# Mutating an antibody Fv against an MmcQ/YjbR family protein

The target is an MmcQ/YjbR family DNA-binding protein from Bacteroidales.

Target sequence: MVIFTESLNIEEVRDYCLAKPFVTEDMPFGDGYVTFRIAGKIFCCLPLARGRIVQLKWNPDEFDDVVETYSYVCQAWHWHKRHMIQFDFDESPIPDSVVQMLIDRSYQYVKGRLTKRQKAELGL

Starting Fv, numbered sequentially along each chain: VH: QVQLVQSGAEVKKPGASVKVSCKASGYPVNYLPIHWVRQAPGQGLEWMGRIRASHGNTKYAPRLQDRVTMTRDTSTSTVYMELSSLRSEDTAVYYCASTDGGFYYWGQGTTVTVSS VL: DVVMTQSPLSLPVTLGQPASISCKSSQSLLFSNGKNWLNWFQQRPGQSPRRLIYQASNRAPGVPDRFSGSGSGTDFTLKISRVEAEDVGVYYCLQSLEEPRLFGQGTRLEIK

Predicted complex (target, then binder):
């Protein structure tokens, strides 16, 4: 159960990512970025210098649908286009349930693309 | 740091169109949302709309939606605001503005004068 | 549409004294995530506007701590604890809860 008595912040997004099974955290680009992975594959990146920006790995076949559905979602900068989306907490009101749903879809997408070996190693 | 630099002043006749440019630099900003805000002489600020350069998604103020068009050119990190069927009451300073990590960056403004 | 109403529209203040500007919205700006989507901007004479306060009470980077924002729902206040000469200008509130984003009419702050 997640209880939101206050607005979701970047530290709570971090905690939400880390609470998912098999997730690891690292800073591969130095102090400016926190990256969350499952079996070494990125699903979420937090560019810390940018305040409340969340970048999420995304199914490119679903990119047009997500940006059409959520006006505050766009292509993530510094990443290959259509393969990573982003949104910014400071620009528009985003329901906390939508933030969590987008993170969940990213996690499930990356988890679903793990190799048979990787899935077996995690007991999946 | 984001810098927004706008095109120069314009003088137009009623019924014409104007196209103002806003070039972003200092960051790969073709993914930043760019808002357009105008200010008639002695008046307050009026939001006109915004464009997200990454996908070209736009939203316009209802009062202006029949006359305003926003576009982008990602190769030059530039967005454009075009206002058609100009009237004398469209005389204003036109600003582009962006949000970025708790900052709100504003262009220097572009004066558009509509006169006979 | 969420209409914003500022008061006063003109605010003469003595240097070193406090100033207070009110902004009221026609609908609540308190969103389901607990944030109030209300911003304050300052426009000095001859300059582009700059953001002072976001989400009702958070100071933007580089804004002096003599500026503070408060309020929730429909009633919001910008306070300047001690007015300085560089504070002359027009102050605007802006709701960013929904589009169209609407500004208040502005409050002109002048030194007596």

All structures and effects here are computer predictions, and none has been measured in a laboratory.

## H:R52N

Predicted binding is stronger with H:R52N. (H: and L: mark the binder's heavy and light chains; unprefixed residues belong to the target.) In CDR-H2, H:Arg52 lies against Ser71 and Tyr72, hydrogen-bonds to the Ser71 backbone and forms a salt bridge with Glu91. Asparagine gives up the packing and the salt bridge but bonds to the backbones of both Ser71 and Val73. Nearby, H:Pro33 and H:Ser54 now meet Cys74, and the H:Tyr31 backbone bonds to Gln86. A short amide probably lets this target loop sit closer. The mutant becomes the incumbent, the best design so far, on which the next is built.

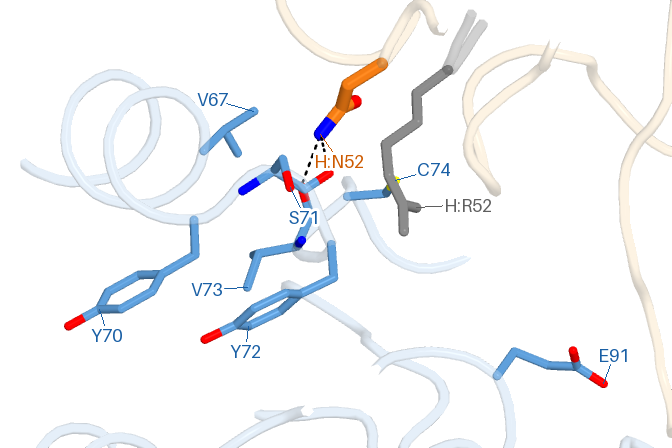
H:R52N near Ser71, Val73 and Glu91, with the old side chain gray, the new one orange and target residues blue. Each close-up shows one of several predicted models, with close polar atoms joined by dashes; the discussion ignores those that don't recur across predictions.

## H:P28T/H:S54G/L:L97V

This combination is predicted to be severely deleterious. In the incumbent, H:Pro28 rests on Trp77, H:Ser54 touches Cys74 and bonds to the Gln75 backbone, and L:Leu97 in CDR-L3 meets Pro93. Glycine removes a hydroxyl and valine shortens a nonpolar side chain, but the mutant has no reliable placement on the target, so the cause stays open. It is discarded.

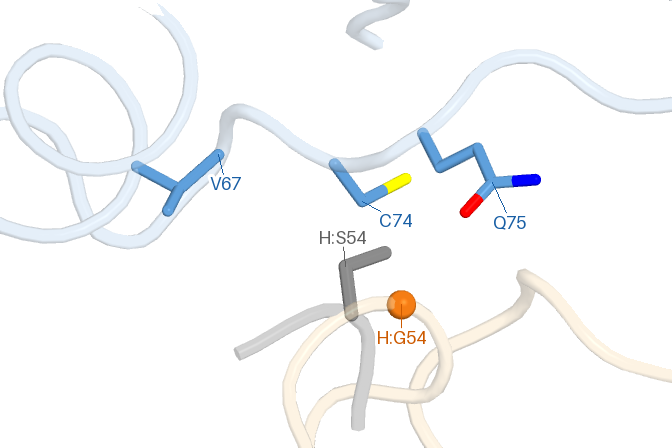
H:S54G beside Val67, Cys74 and Gln75.

## H:H55G/L:F31L/L:S32K

Computed binding goes down sharply with these mutations, and the incumbent stays. H:His55 lies along the target helix bearing Asp64, Val67 and Glu68, while L:Phe31 in CDR-L1 covers Pro93, Ile94 and Pro95. L:Ser32 has no consistent partner. Removing two rings may strip packing from two patches at once, though no trustworthy bound structure emerges to confirm this.

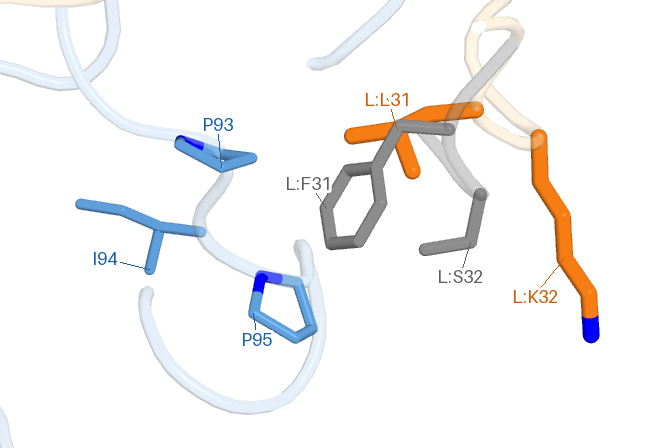
L:F31L and L:S32K, overlaid on the incumbent's pose, near Pro93, Ile94 and Pro95.

## H:P28G/H:N52H/H:G102A

This mutant is expected to be a weaker binder and is not kept. H:Gly28 only grazes Trp77, and H:Ala102 in CDR-H3 loses the glycine's faint contacts. H:His52 keeps the bond to the Ser71 backbone but not to Val73, which H:His55 takes over. H:Thr99 gains a bond to Glu91, yet the H:Pro33–Cys74, H:Tyr31–Gln86 and H:His55–Asp64 contacts disappear. A ring may fit position 52 less well than the amide, but the other mutations could also be responsible.

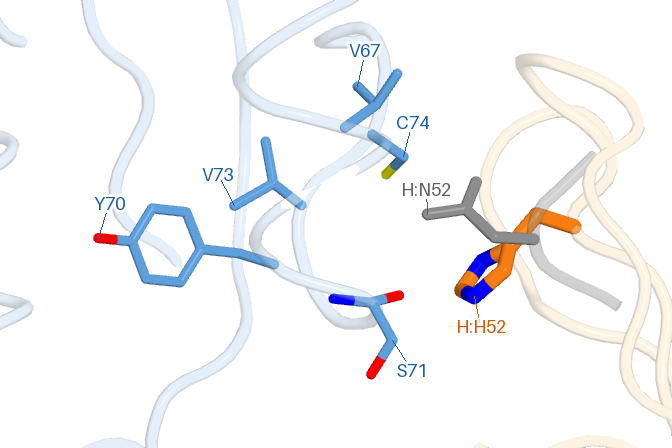
H:N52H beside Ser71, Val73 and Cys74.

## L:W37Y

L:W37Y is predicted to be neutral. In CDR-L1, L:Trp37 spreads across the target loop from Asp90 to Pro93. Tyrosine covers only Ser92 and Pro93 but adds a hydrogen bond to the Ser92 backbone, while L:Gln55 loses its bond to Asp90. The gain and the losses seem to cancel, and the incumbent keeps its tryptophan.

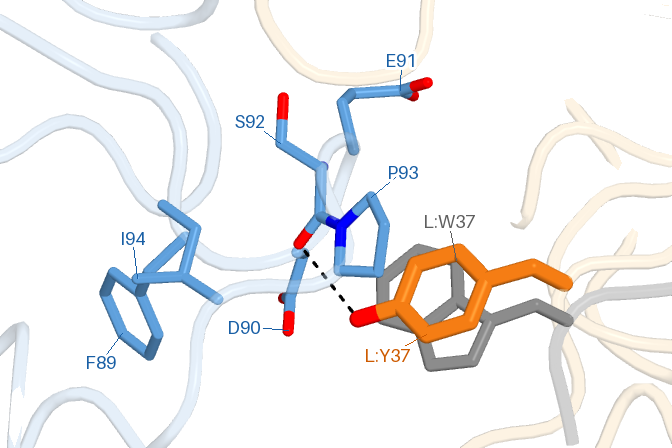
L:W37Y against the target loop from Phe89 to Ile94.

## H:Y31P/L:K35F/L:R101S

Predicted binding is far weaker here, so the mutant is dropped. H:Tyr31 in CDR-H1 lies across Gln75, Ala76 and Trp77 and bonds to Gln75 and Gln86. L:Lys35 touches Ser7 and pairs with Asp90, and L:Arg101 brushes Glu91. Proline lacks both the aromatic ring and a backbone NH, and the other mutations remove positive charges facing an acidic loop. Any of these could matter, since the mutant's position on the target is unresolved.

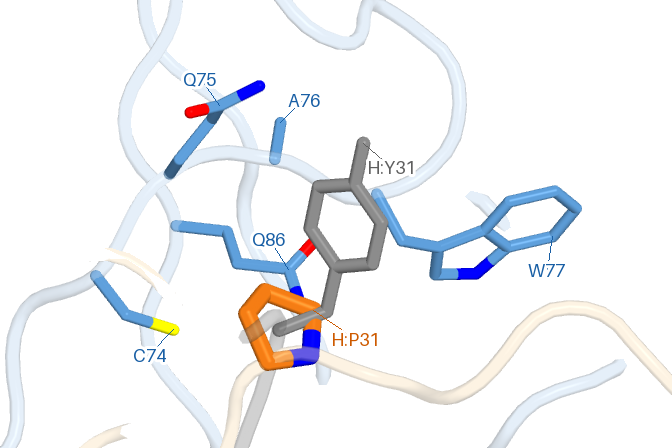
H:Y31P near Gln75, Ala76, Trp77 and Gln86.

## H:Y31L

On its own, H:Y31L is predicted to destabilize the complex. Leucine still touches Gln75 and Trp77, but the Ala76 contact and the bonds to Gln75 and Gln86 are gone. The loss spreads: H:Pro28 leaves Trp77, H:Pro33 leaves Cys74, and H:Asn52 releases Val73. Tyrosine's broad, polar-tipped ring apparently helps seat the neighboring residues in a way that leucine cannot. Tyrosine stays.

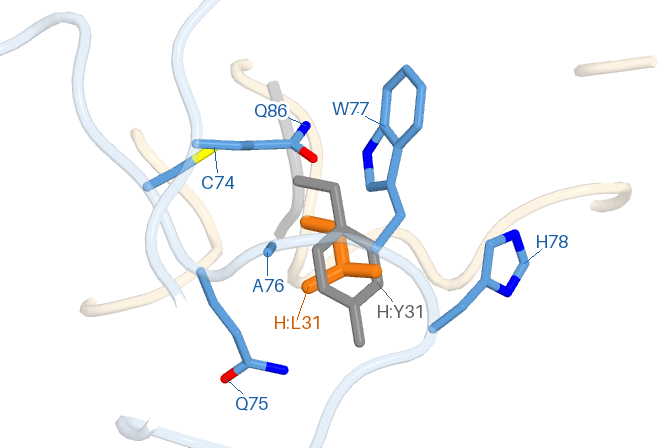
H:Y31L beside Gln75, Ala76, Trp77 and Gln86.

## H:P28E/H:N57M

Computed binding is essentially unchanged by this pair. H:Glu28 finds no lasting partner where proline touched Trp77, and H:Met57 in CDR-H2 replaces a hydrogen bond to the Glu68 backbone with packing on that residue. The H:Tyr27–Trp77, H:Asn52–Val73 and H:His55–Asp64 contacts also lapse. The contacts do not explain why so much loss is tolerated. Neither mutation is adopted.

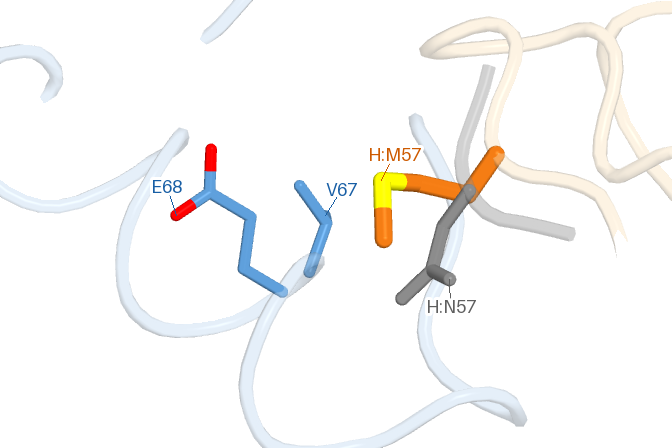
H:N57M beside Val67 and Glu68.

## L:S96A

L:S96A leaves predicted binding about where it was. Serine and alanine at this CDR-L3 position both merely skim Pro93, so the hydroxyl probably contributes little. Elsewhere, H:Asp100 comes close to the like-charged Asp88 without evident cost. The incumbent is unchanged.

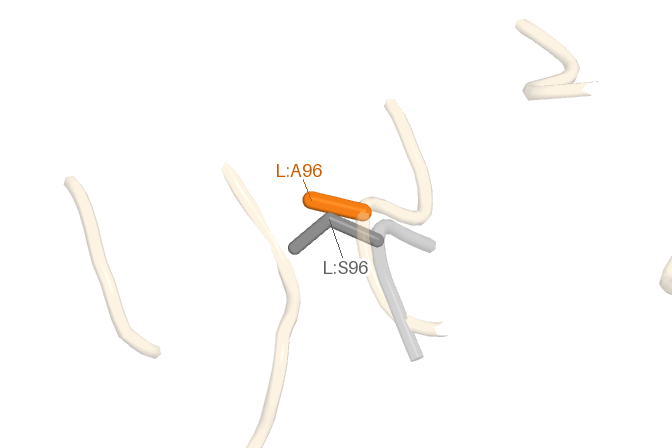
L:S96A, with no target residue near enough to be drawn.

## H:P33I/L:W37Y

Together, these mutations are predicted to stabilize the complex. In CDR-H1, H:Ile33 keeps proline's contact with Cys74 and also reaches Tyr72. L:Tyr37 again trades tryptophan's wider coverage for a bond to the Ser92 backbone. L:Asn33 gains a bond to the Ile94 backbone, while H:Tyr31 loses its bond to Gln86. Because L:W37Y alone made no difference on the same incumbent, the gain probably comes from isoleucine's added nonpolar packing, by itself or in concert with the tyrosine. Both mutations are carried forward.

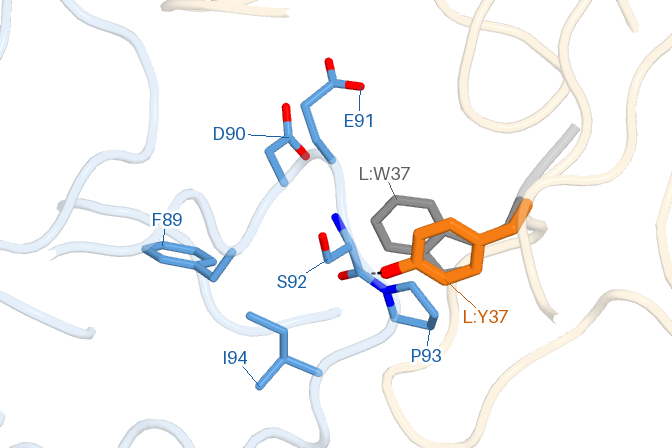
L:W37Y beside Asp90, Glu91, Ser92 and Pro93.

## H:N57M/L:F31D/L:S32G

The resulting Fv is expected to be a much weaker binder, and it is set aside. In the incumbent, H:Asn57 bonds to the Val67 backbone, L:Phe31 covers Pro93 through Pro95, and L:Ser32 grazes Pro95. No dependable complex is modelled for the mutant. Since H:N57M was tolerated in an earlier pair, suspicion falls on CDR-L1, where aspartate would press a charge against a nonpolar patch.

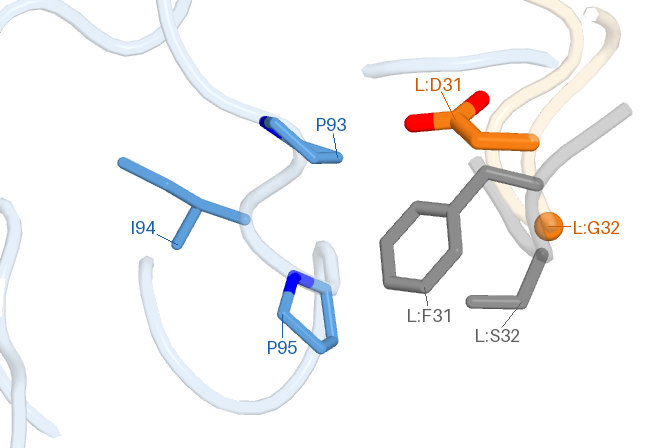
L:F31D and L:S32G near Pro93, Ile94 and Pro95.

## H:Y27L/H:G102Y/L:Y54R

This set is predicted to be beneficial and becomes the incumbent. H:Leu27 in CDR-H1 stays on Trp77 but gives up tyrosine's packing and hydrogen bond with Arg50. H:Tyr102 now lies against Arg50, where glycine only brushed Asp88 and Glu91. In the framework, L:Arg54 turns a glancing contact with Asp90 into a salt bridge, despite nearing the target's like-charged Arg52. L:Lys35 gains a bond to the Leu8 backbone and L:Gln55 settles against Asp90, while H:Pro28 leaves Trp77. A ring on Arg50 and a charge partner for Asp90 both make chemical sense, but their shares cannot be separated.

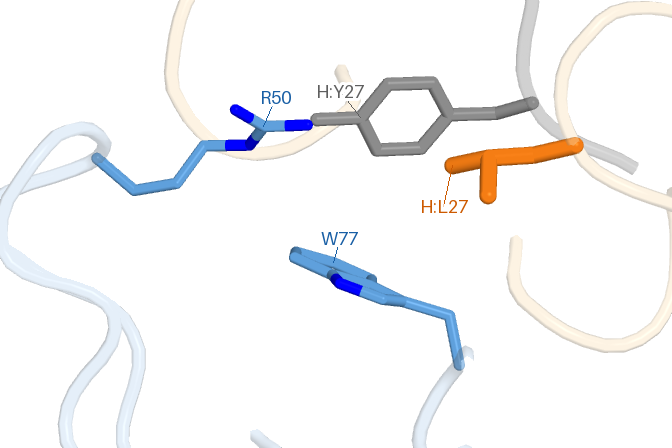
H:Y27L near Arg50 and Trp77.

## H:Y102N/L:Y37V

Computed binding falls steeply with this pair, which is rejected. It removes the ring that lies on Arg50 and the ring that covers Ser92 and Pro93, including the hydroxyl available to the Ser92 backbone. Asparagine and valine are probably too short to substitute, although the mutant cannot be placed with enough certainty to tell which loss matters more.

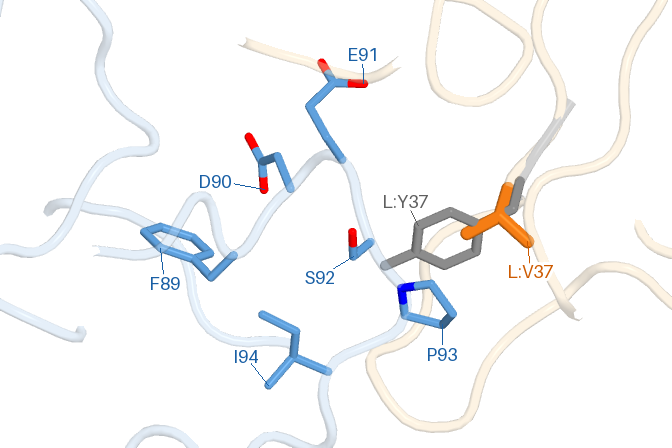
L:Y37V beside the target loop from Phe89 to Ile94.

## H:P28G

No real change in binding is predicted for H:P28G. In this incumbent, H:Pro28 has no persistent contact with the target, and glycine makes none either. Proline's rigidity thus appears dispensable here, but with nothing gained the incumbent stands.

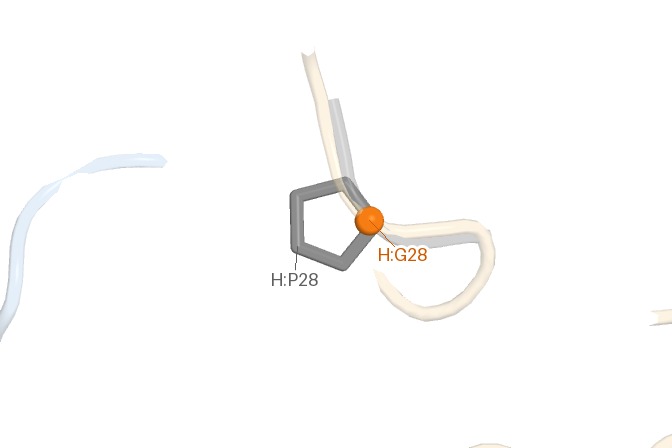
H:P28G, with no target residue close enough to show.

## H:Y102W/L:Y37W

Predicted binding is weaker with the two tryptophans, even though they touch more of the target. H:Trp102 extends from Arg50 to Ala49 and Gly51, and L:Trp37 spans Asp90 to Pro93 but lacks the bond to the Ser92 backbone. L:Asn33 and L:Lys35 gain packing on Ser7, while L:Lys35 loses its bond to Leu8. The extra bulk may not repay the lost hydrogen bonds. Both tyrosines stay.

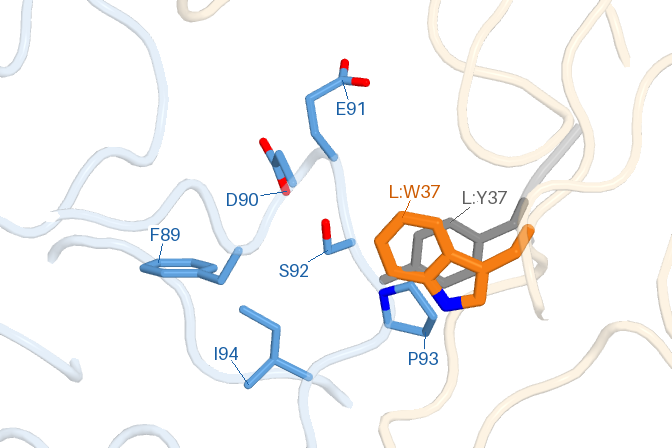
L:Y37W beside Asp90, Glu91, Ser92 and Pro93.

## H:Y102A/L:Y37W/L:R54Y

These mutations are predicted to destabilize the complex and are not retained. H:Ala102 leaves Arg50 and only skims Glu91, and L:Trp37 again exchanges the Ser92 bond for broader packing. L:Tyr54 avoids the like-charge approach to the target's Arg52 but forfeits the Asp90 salt bridge. The L:Lys35–Leu8 and L:Gln55–Asp90 contacts go too. Relief from repulsion seems insufficient to offset these combined losses.

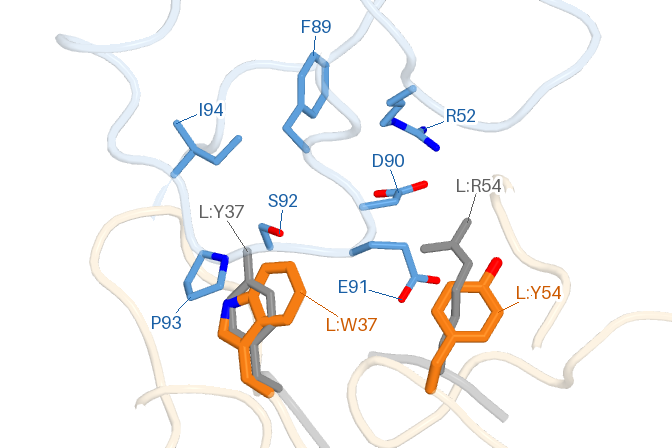
L:Y37W and L:R54Y near the target's Arg52 and the loop from Phe89 to Ile94.

## What this target wants from a binder

The best design overall carries H:Y27L/H:P33I/H:R52N/H:G102Y/L:W37Y/L:Y54R. It is expected to be a much stronger binder than the starting Fv, though its modelled interface is only moderately certain.

Final Fv sequence: VH: QVQLVQSGAEVKKPGASVKVSCKASGLPVNYLIIHWVRQAPGQGLEWMGRINASHGNTKYAPRLQDRVTMTRDTSTSTVYMELSSLRSEDTAVYYCASTDGYFYYWGQGTTVTVSS VL: DVVMTQSPLSLPVTLGQPASISCKSSQSLLFSNGKNYLNWFQQRPGQSPRRLIRQASNRAPGVPDRFSGSGSGTDFTLKISRVEAEDVGVYYCLQSLEEPRLFGQGTRLEIK

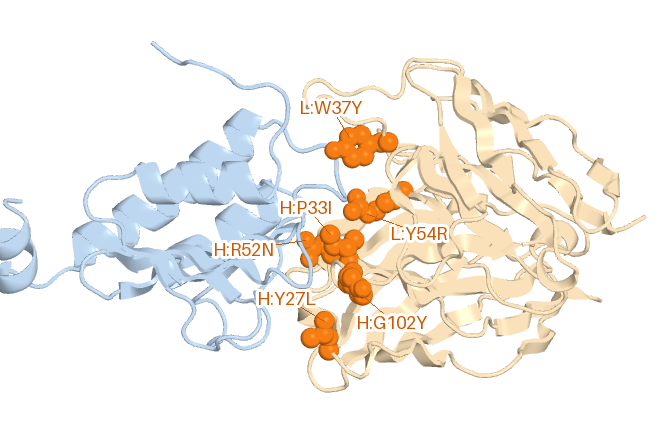
The whole final complex, with the target pale blue, the binder pale orange and side chains that differ from the start as orange spheres.

Along the target loop from Ser71 to Trp77, the predictions favor a short amide at H:52 to bond with the backbone and tyrosine at H:31 to cover Gln75 through Trp77. These two preferences rest on single mutations. They also favor a branched nonpolar residue at H:33 against Tyr72 and Cys74. H:Leu27 and H:Ser54 add packing on this loop, and H:His55 lies on the adjacent helix.

The remaining preferences are inferred from combined mutations. Arg50 appears to suit tyrosine at H:102, alongside the salt bridge from H:Asp100. The acidic Asp90 and Glu91 are met by the positive L:Lys35, L:Arg54 and L:Arg51. The stretch from Ser92 to Pro95 appears to want aromatic rings, with tyrosine at L:37 and phenylalanine at L:31.

The predictions argue against returning to arginine at H:52, replacing H:Tyr31 with leucine, stripping several interface rings at once, putting a charge on the Pro93 to Pro95 patch, or enlarging H:102 and L:37 to tryptophan together. H:28 and L:96 offer little contact and appear to tolerate change without rewarding it.